An arginine near the end of a helix is the most distinctive residue of this site on bacterial S-adenosylmethionine tRNA ribosyltransferase. The starting binder, a 119-residue nanobody, meets it with a glutamate and two phenylalanines.

Target: MSDGPDAETIVAAVRALLDAREPGRTVCPSEVARRLAGGNDGDWRALMPAVRRVAAERARAGELVVTQRGRAVDALRARGPIRIGYAD

Starting nanobody: QVQLAETGGGLVQPGGARTLSCAASESSSSLIIQGWYRQAPGKPRELVAEIFRNGIEFYGDSLKGRFTISRDNAANTVNLQMNNLAPEDTALYYCNAVSSSGGRYRHYWGQGTQVTVSS

The predicted pose of the binder on its target:
């Protein structure tokens, strides 16, 4: 199987989606995965673990923040919907 | 610093086709995303198509499968084939690239090339 998107590509997709929105807004991992899969018809669900992993890594580096119900969480441990945004 | 140069714009009749090309000053392998945006008068700039470093292509919703992006890594170019053009495709088309260095992500834009679809 060919390699999936690397971490830099995933971050670039996150940034592209965030930059298209008003400052301070967030995106969910499925939006990122769909863009990286070439749209809704792609196998975007397969990319969800990689998107969550990269979001967690960038949050630990202070570049992004992962939230759930407005509170910072670890994307690899949180259960339920999460949001990805720029760190303030 | 990445410099981008668009070519291929001009006047085209409805139903016609046109290929835009974007030459980059750096190797395509160092760029994470390469793509095309467009802006019509009085409208916001919108994504037309992009190709990721891993080869995945993404297209804006309004294109209805009429546009195809492709990358020639040897020539350091990204091409946009536009088919079945209509007056609503009239816009200034911008080449875009994204690179990363030291964790900082930078966007580069070309000057734009005008495509005008006359009725």

The structures, and every call on whether a mutation strengthens, weakens or preserves binding, are computed rather than measured. Numbering is sequential along each chain and follows no antibody scheme.

That arginine is target R35, salt-bridged to binder E50. The site also takes in the loop just after it and a helix running through target E8, A12, R15 and D19. Each mutant is built on the current lead, meaning the best nanobody so far.

## Mutant 1: I32->L/N54->T/I56->R

Binder I32 in CDR1 rests against target E8 and T9. In CDR2, N54 grazes target G4 and P5, and I56 skims target L36 through G38. Were the binder to take on all three mutations, the predicted result would be a large loss of binding. No reliable bound structure emerges, so the blame can't be assigned.

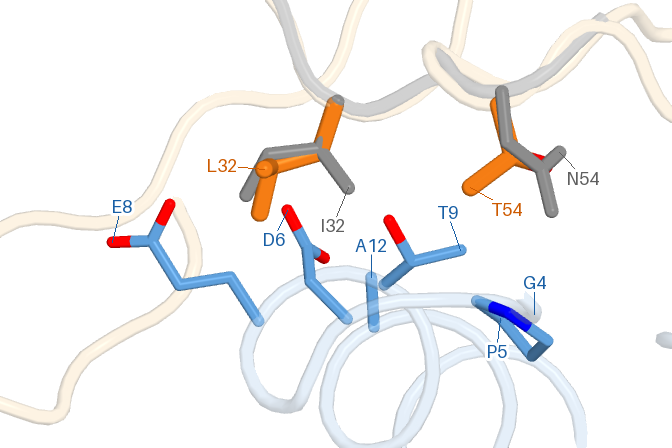
I32->L and N54->T, overlaid on the earlier pose near target G4, P5, E8 and T9, with old side chains gray, new ones orange and target residues blue. In every panel, a dashed line is a polar contact in that particular model; the text follows the consensus of the predictions, so the two can differ.

## Mutant 2: Q34->M/E57->T/S99->I

Binder Q34 (CDR1) and S99 (CDR3) make no lasting target contact, while E57 (CDR2) just brushes target G38. Compared with the current lead, this combination produces much looser predicted binding. The nanobody can't be placed with confidence, which the sparse original contacts don't explain.

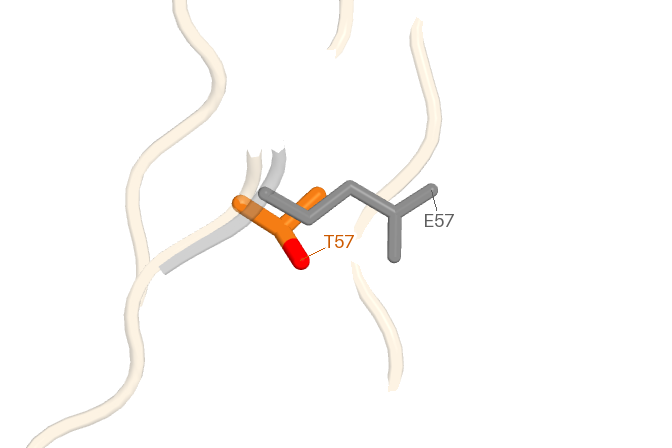
E57->T, with no target residue close enough to draw.

## Mutant 3: F58->S

The ring of F58 in CDR2 lies against target R35, G38 and G39. If serine replaces it, binding is expected to drop sharply. There is no dependable complex to inspect, but glycines leave backbone exposed for a flat ring to cover, and serine is probably too small for the job.

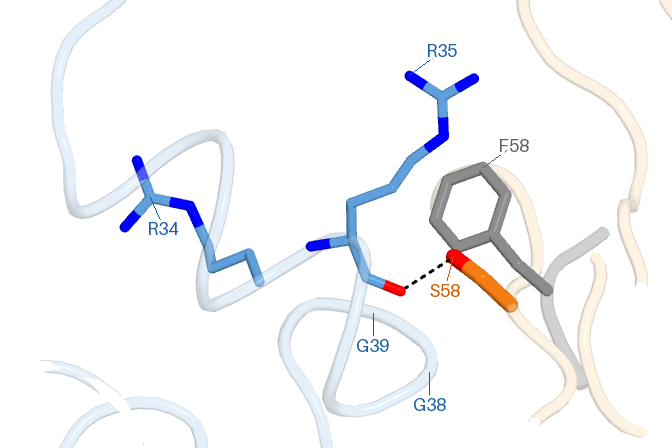
F58->S beside target R34, R35, G38 and G39.

## Mutant 4: I32->M

Here the isoleucine against target E8 and T9 changes alone. The binder bearing I32->M is predicted to stick far worse than the current lead, and it finds no convincing placement. Methionine is hydrophobic too, so the compact, beta-branched shape of isoleucine may be what matters.

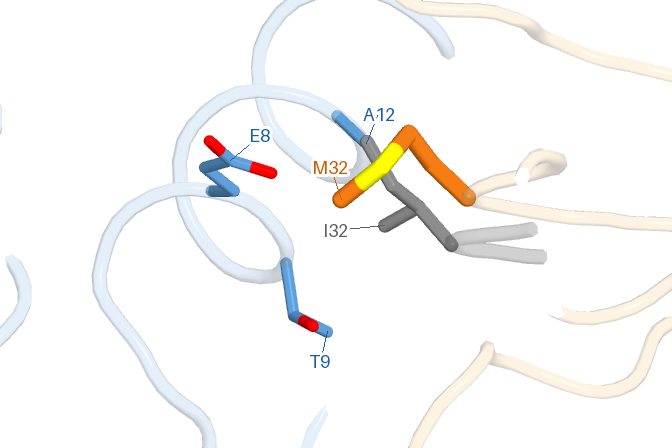
I32->M near target E8, T9 and A12.

## Mutant 5: F52->Y

F52 in CDR2 nestles among target T9, R35 and L36. The F52->Y variant is predicted to keep roughly the affinity of the current lead, and it isn't carried forward. Tyrosine holds those contacts and adds target A13. Elsewhere, binder I56 settles onto target L36 while binder Y105 leaves target E8. The ring seems to do the work, with no net benefit from the hydroxyl.

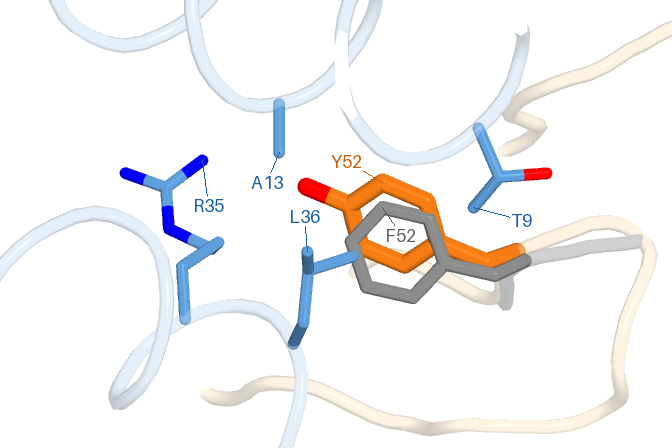
F52->Y among target T9, A13, R35 and L36.

## Mutant 6: F58->W

This enlarges the ring covering target R35, G38 and G39. Were the binder to adopt tryptophan here, the computed result would be a steep loss of binding. No trustworthy pose remains. Since serine also fares badly, the spot probably needs a ring of about the original size.

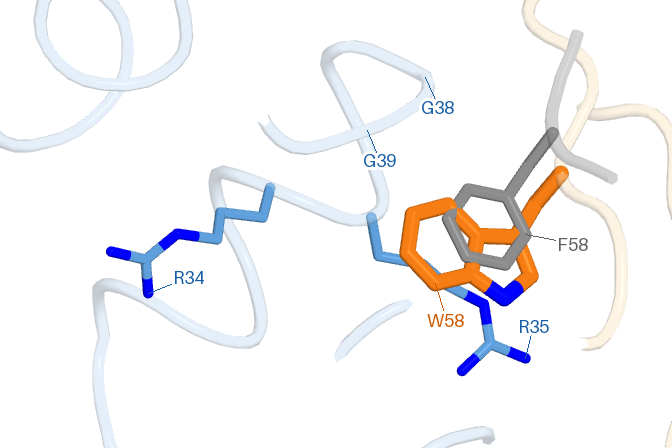
F58->W beside target R34, R35, G38 and G39.

## Mutant 7: F52->R

Arginine replaces the ring touching target T9, R35 and L36. Set against the current lead, F52->R produces far looser modelled binding, with no clear docking position. The likely trouble is that it gives up aromatic packing and brings a positive charge next to target R35.

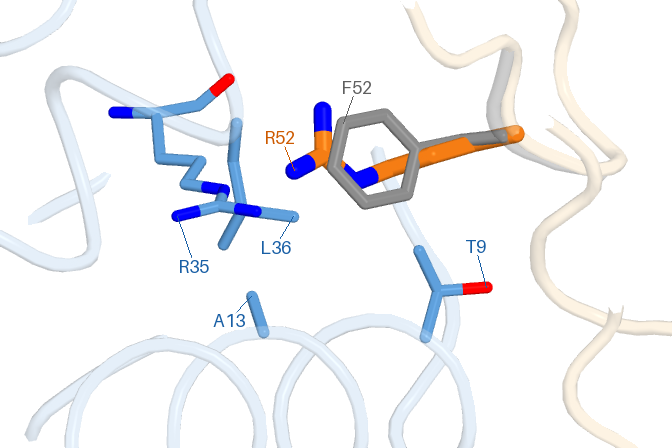
F52->R, overlaid on the earlier pose, with target T9, A13, R35 and L36.

## Mutant 8: V98->Y

V98 in CDR3 has no consistent contact with the target. If V98->Y is applied, predicted binding goes up, and this becomes the current lead. The tyrosine lies against target A12 and R15 and hydrogen-bonds to target D19. The longer side chain apparently spans a gap that valine can't, laying its ring along the helix and offering its hydroxyl to the carboxylate.

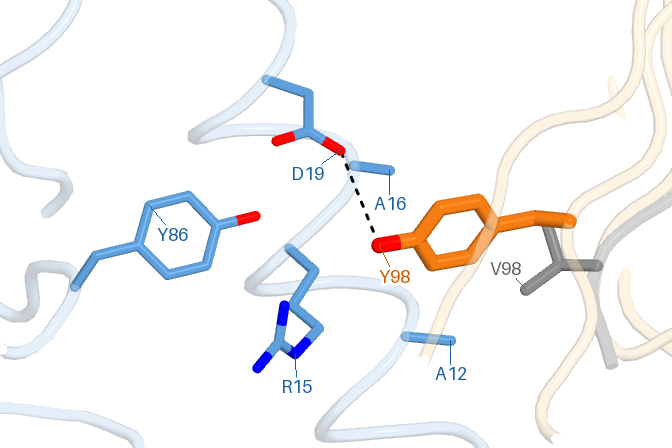
V98->Y with target A12, R15, A16, D19 and Y86.

## Mutant 9: F52->R/Y105->L

Binder F52 now touches target T9, A13, R35 and L36, while Y105 in CDR3 covers target E8, V11, A12 and R15. The binder bearing both mutations is expected to stick much worse than the current lead. Its placement is unresolved. F52->R is already damaging alone, so this says little about the leucine.

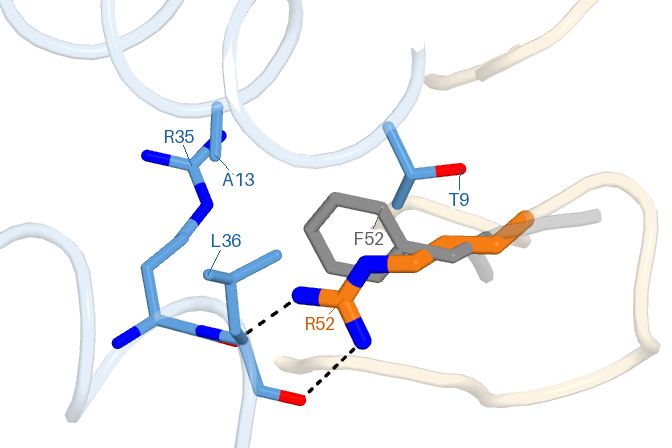
F52->R among target T9, A13, R35 and L36.

## Mutant 10: I56->N/F58->E/Y98->F

Binder I56 skims target R35 through G38, F58 covers target R35 and the glycines, and Y98 reaches target A12, R15 and D19. This variant is predicted to lose a great deal of affinity, and no credible complex forms. Phenylalanine can't hydrogen-bond to target D19, and glutamate is a poor substitute for a ring, but no single cause is isolated.

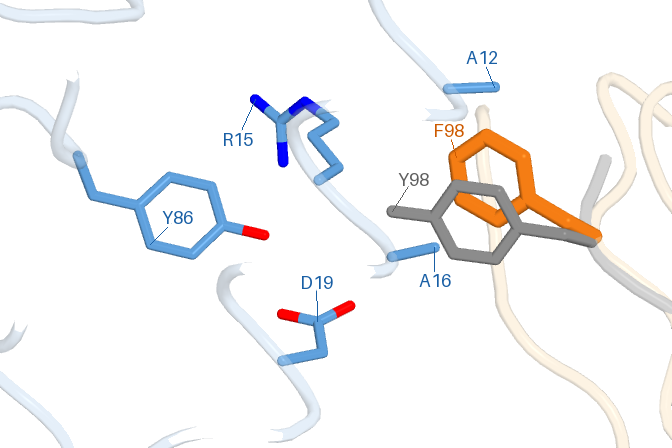
Y98->F, overlaid on the earlier pose, near target A12, R15, A16 and D19.

## Mutant 11: F58->W

Tryptophan again replaces the ring on target R35, G38 and G39, now with binder Y98 present. Engineered into the current lead, it greatly loosens predicted binding. The pose is again uncertain, suggesting that the extra CDR3 contacts can't make up for a poor fit here.

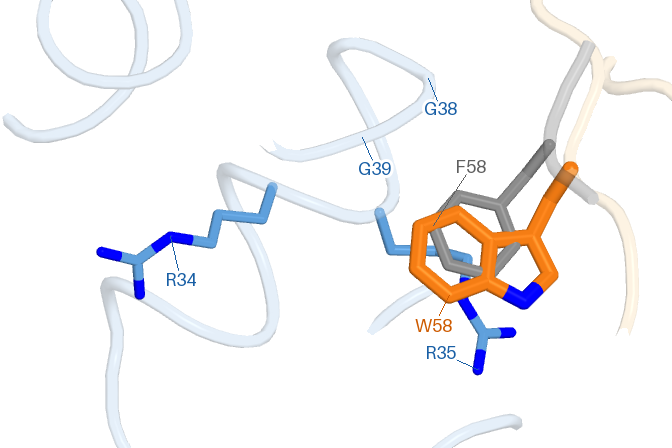
F58->W with target R34, R35, G38 and G39.

## Mutant 12: S99->Y

Binder S99 follows Y98 in CDR3 and has no stable target partner. Were the binder to take on S99->Y, the result would be an improvement in computed binding, so this is now the current lead. The tyrosine has no stable partner either. It might steady the loop, but its contacts don't explain the gain.

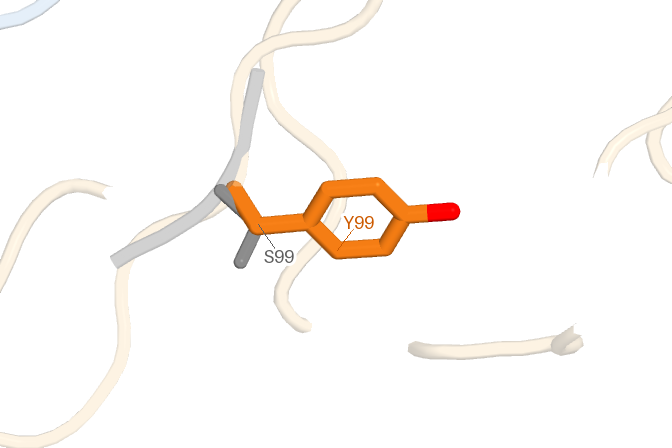
S99->Y, with no target residue near enough to show.

## Mutant 13: R53->N/Y98->G/Y105->G

R53 in CDR2 forms salt bridges with target D6 and E8. Binder Y98 now meets target R15, A16 and D19, while Y105 lines the same helix and hydrogen-bonds to the backbone of target E8. Relative to the current lead, these mutations produce much looser predicted binding, with no well-defined complex. Removing a charge and two rings probably strips too much grip, and the glycines may also make CDR3 floppier.

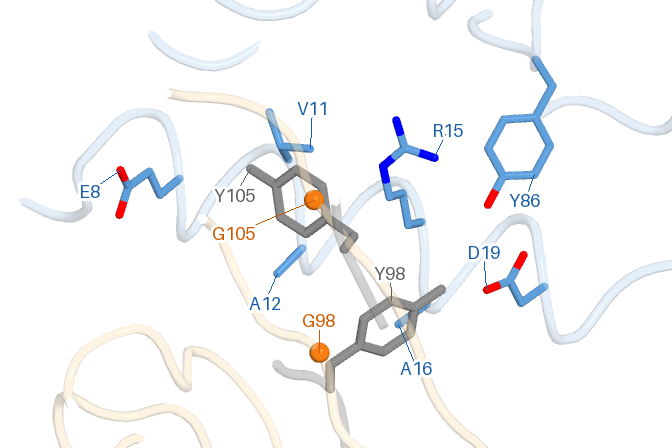
Y105->G and Y98->G along target E8, V11, A12, R15, A16 and D19.

## Mutant 14: H107->Y

H107 in CDR3 presses against target D19 and hydrogen-bonds to it. If tyrosine goes in, binding is predicted to fall a long way. The new ring only grazes D19. Binder Y98 also loses its hydrogen bond to D19 and its contact with target A16, and binder Y105 comes off target A12. The bulkier side chain seems to disturb how the whole loop sits.

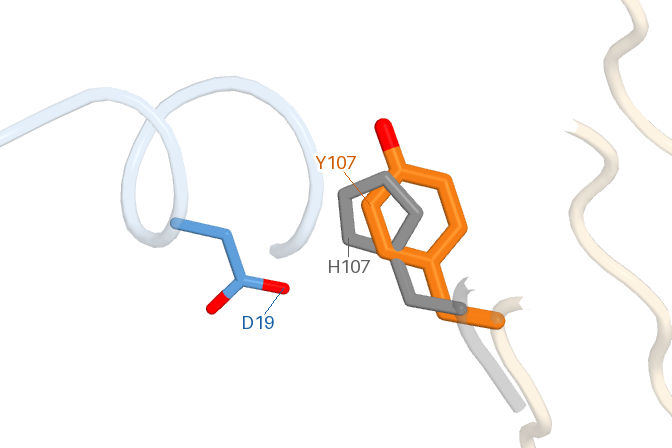
H107->Y beside target D19.

## Mutant 15: F58->Y/Y98->N

Binder F58 sits on target R34, R35, G38 and G39, and Y98 engages target R15, A16 and D19. The binder bearing this pair is modelled to stick worse than the current lead. Y58 keeps the old ring's contacts, whereas N98 only brushes target A16. That points to asparagine being too short, though neither mutation is tested alone.

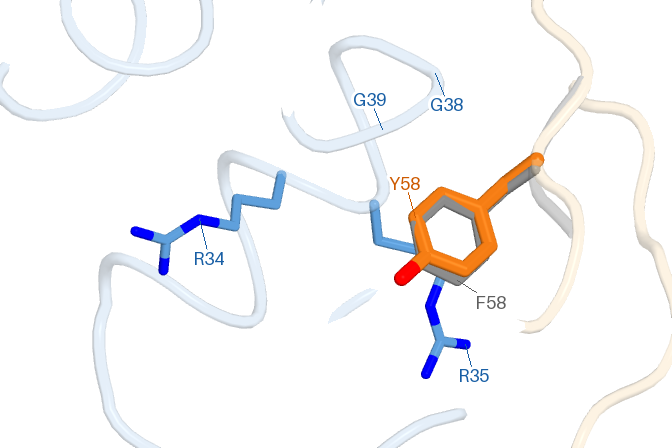
F58->Y against target R34, R35, G38 and G39.

## Mutant 16: S30->N/I56->V/Y105->Q

S30 in CDR1 has no regular target contact, and binder I56 skims target R35 through G38. Binder Y105 covers target E8, V11, A12 and R15, with a hydrogen bond to the E8 backbone. This variant is predicted to gain affinity, and all three mutations join the current lead.

Q105 keeps the backbone bond and the packing against target V11 and A12, so a ring appears dispensable there. N30 and V56 behave like their predecessors, while binder framework residue Y37 gains a hydrogen bond to target R35. That bond may help, but no one mutation can take the credit.

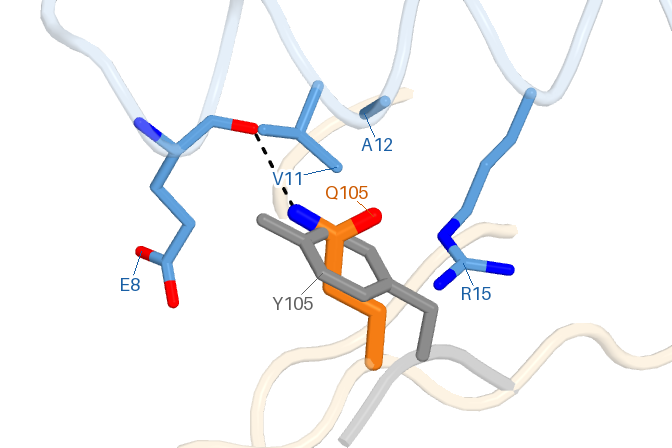
Y105->Q with target E8, V11, A12 and R15.

## Mutant 17: L31->F/H107->Q

L31 in CDR1 makes no persistent target contact, and binder H107 hydrogen-bonds to target D19. Engineered into the current lead, the pair tightens predicted binding and is kept. F31 still lacks a target partner, Q107 only grazes D19, and binder Y98 loses a hydrogen bond to the backbone of target R15. The contacts therefore don't account for the improvement.

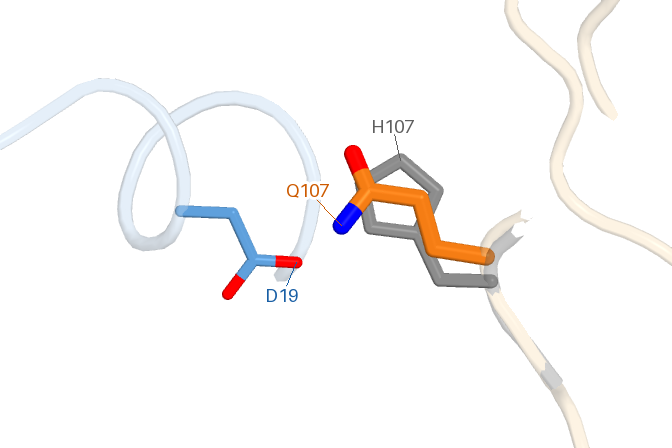
H107->Q beside target D19.

## The final design

Mutant 17 is the best overall. It carries S30->N/L31->F/I56->V/V98->Y/S99->Y/Y105->Q/H107->Q and is predicted to bind far better than the starting nanobody, with a confidently modelled interface.

Final nanobody: QVQLAETGGGLVQPGGARTLSCAASESSSNFIIQGWYRQAPGKPRELVAEIFRNGVEFYGDSLKGRFTISRDNAANTVNLQMNNLAPEDTALYYCNAYYSSGGRQRQYWGQGTQVTVSS

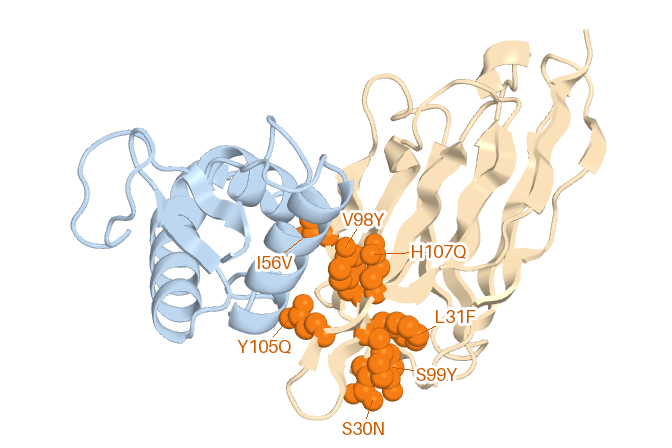
The whole final complex, with the target pale blue, the binder pale orange and side chains that differ from the start as orange spheres.

## What this target wants

Around target R35, the predictions favor an acid at binder position 50, a hydrogen bond from Y37, and phenylalanine-sized rings at 52 and 58. Tyrosine is tolerated at 52 and keeps the contacts at 58. They disfavor arginine at 52, and serine or tryptophan at 58.

Along the helix, they favor binder I32 and I33 against the patch around target A12, with a positive R53 facing target D6 and E8. Binder S100 also hydrogen-bonds to target E8, and position 105 can reach its backbone with tyrosine or glutamine. The best-explained predicted gain is tyrosine at 98, which combines packing on the helix with a hydrogen bond to target D19. The predictions argue against methionine at 32, tyrosine at 107 and, less conclusively, anything at 98 that gives up the ring or its hydroxyl.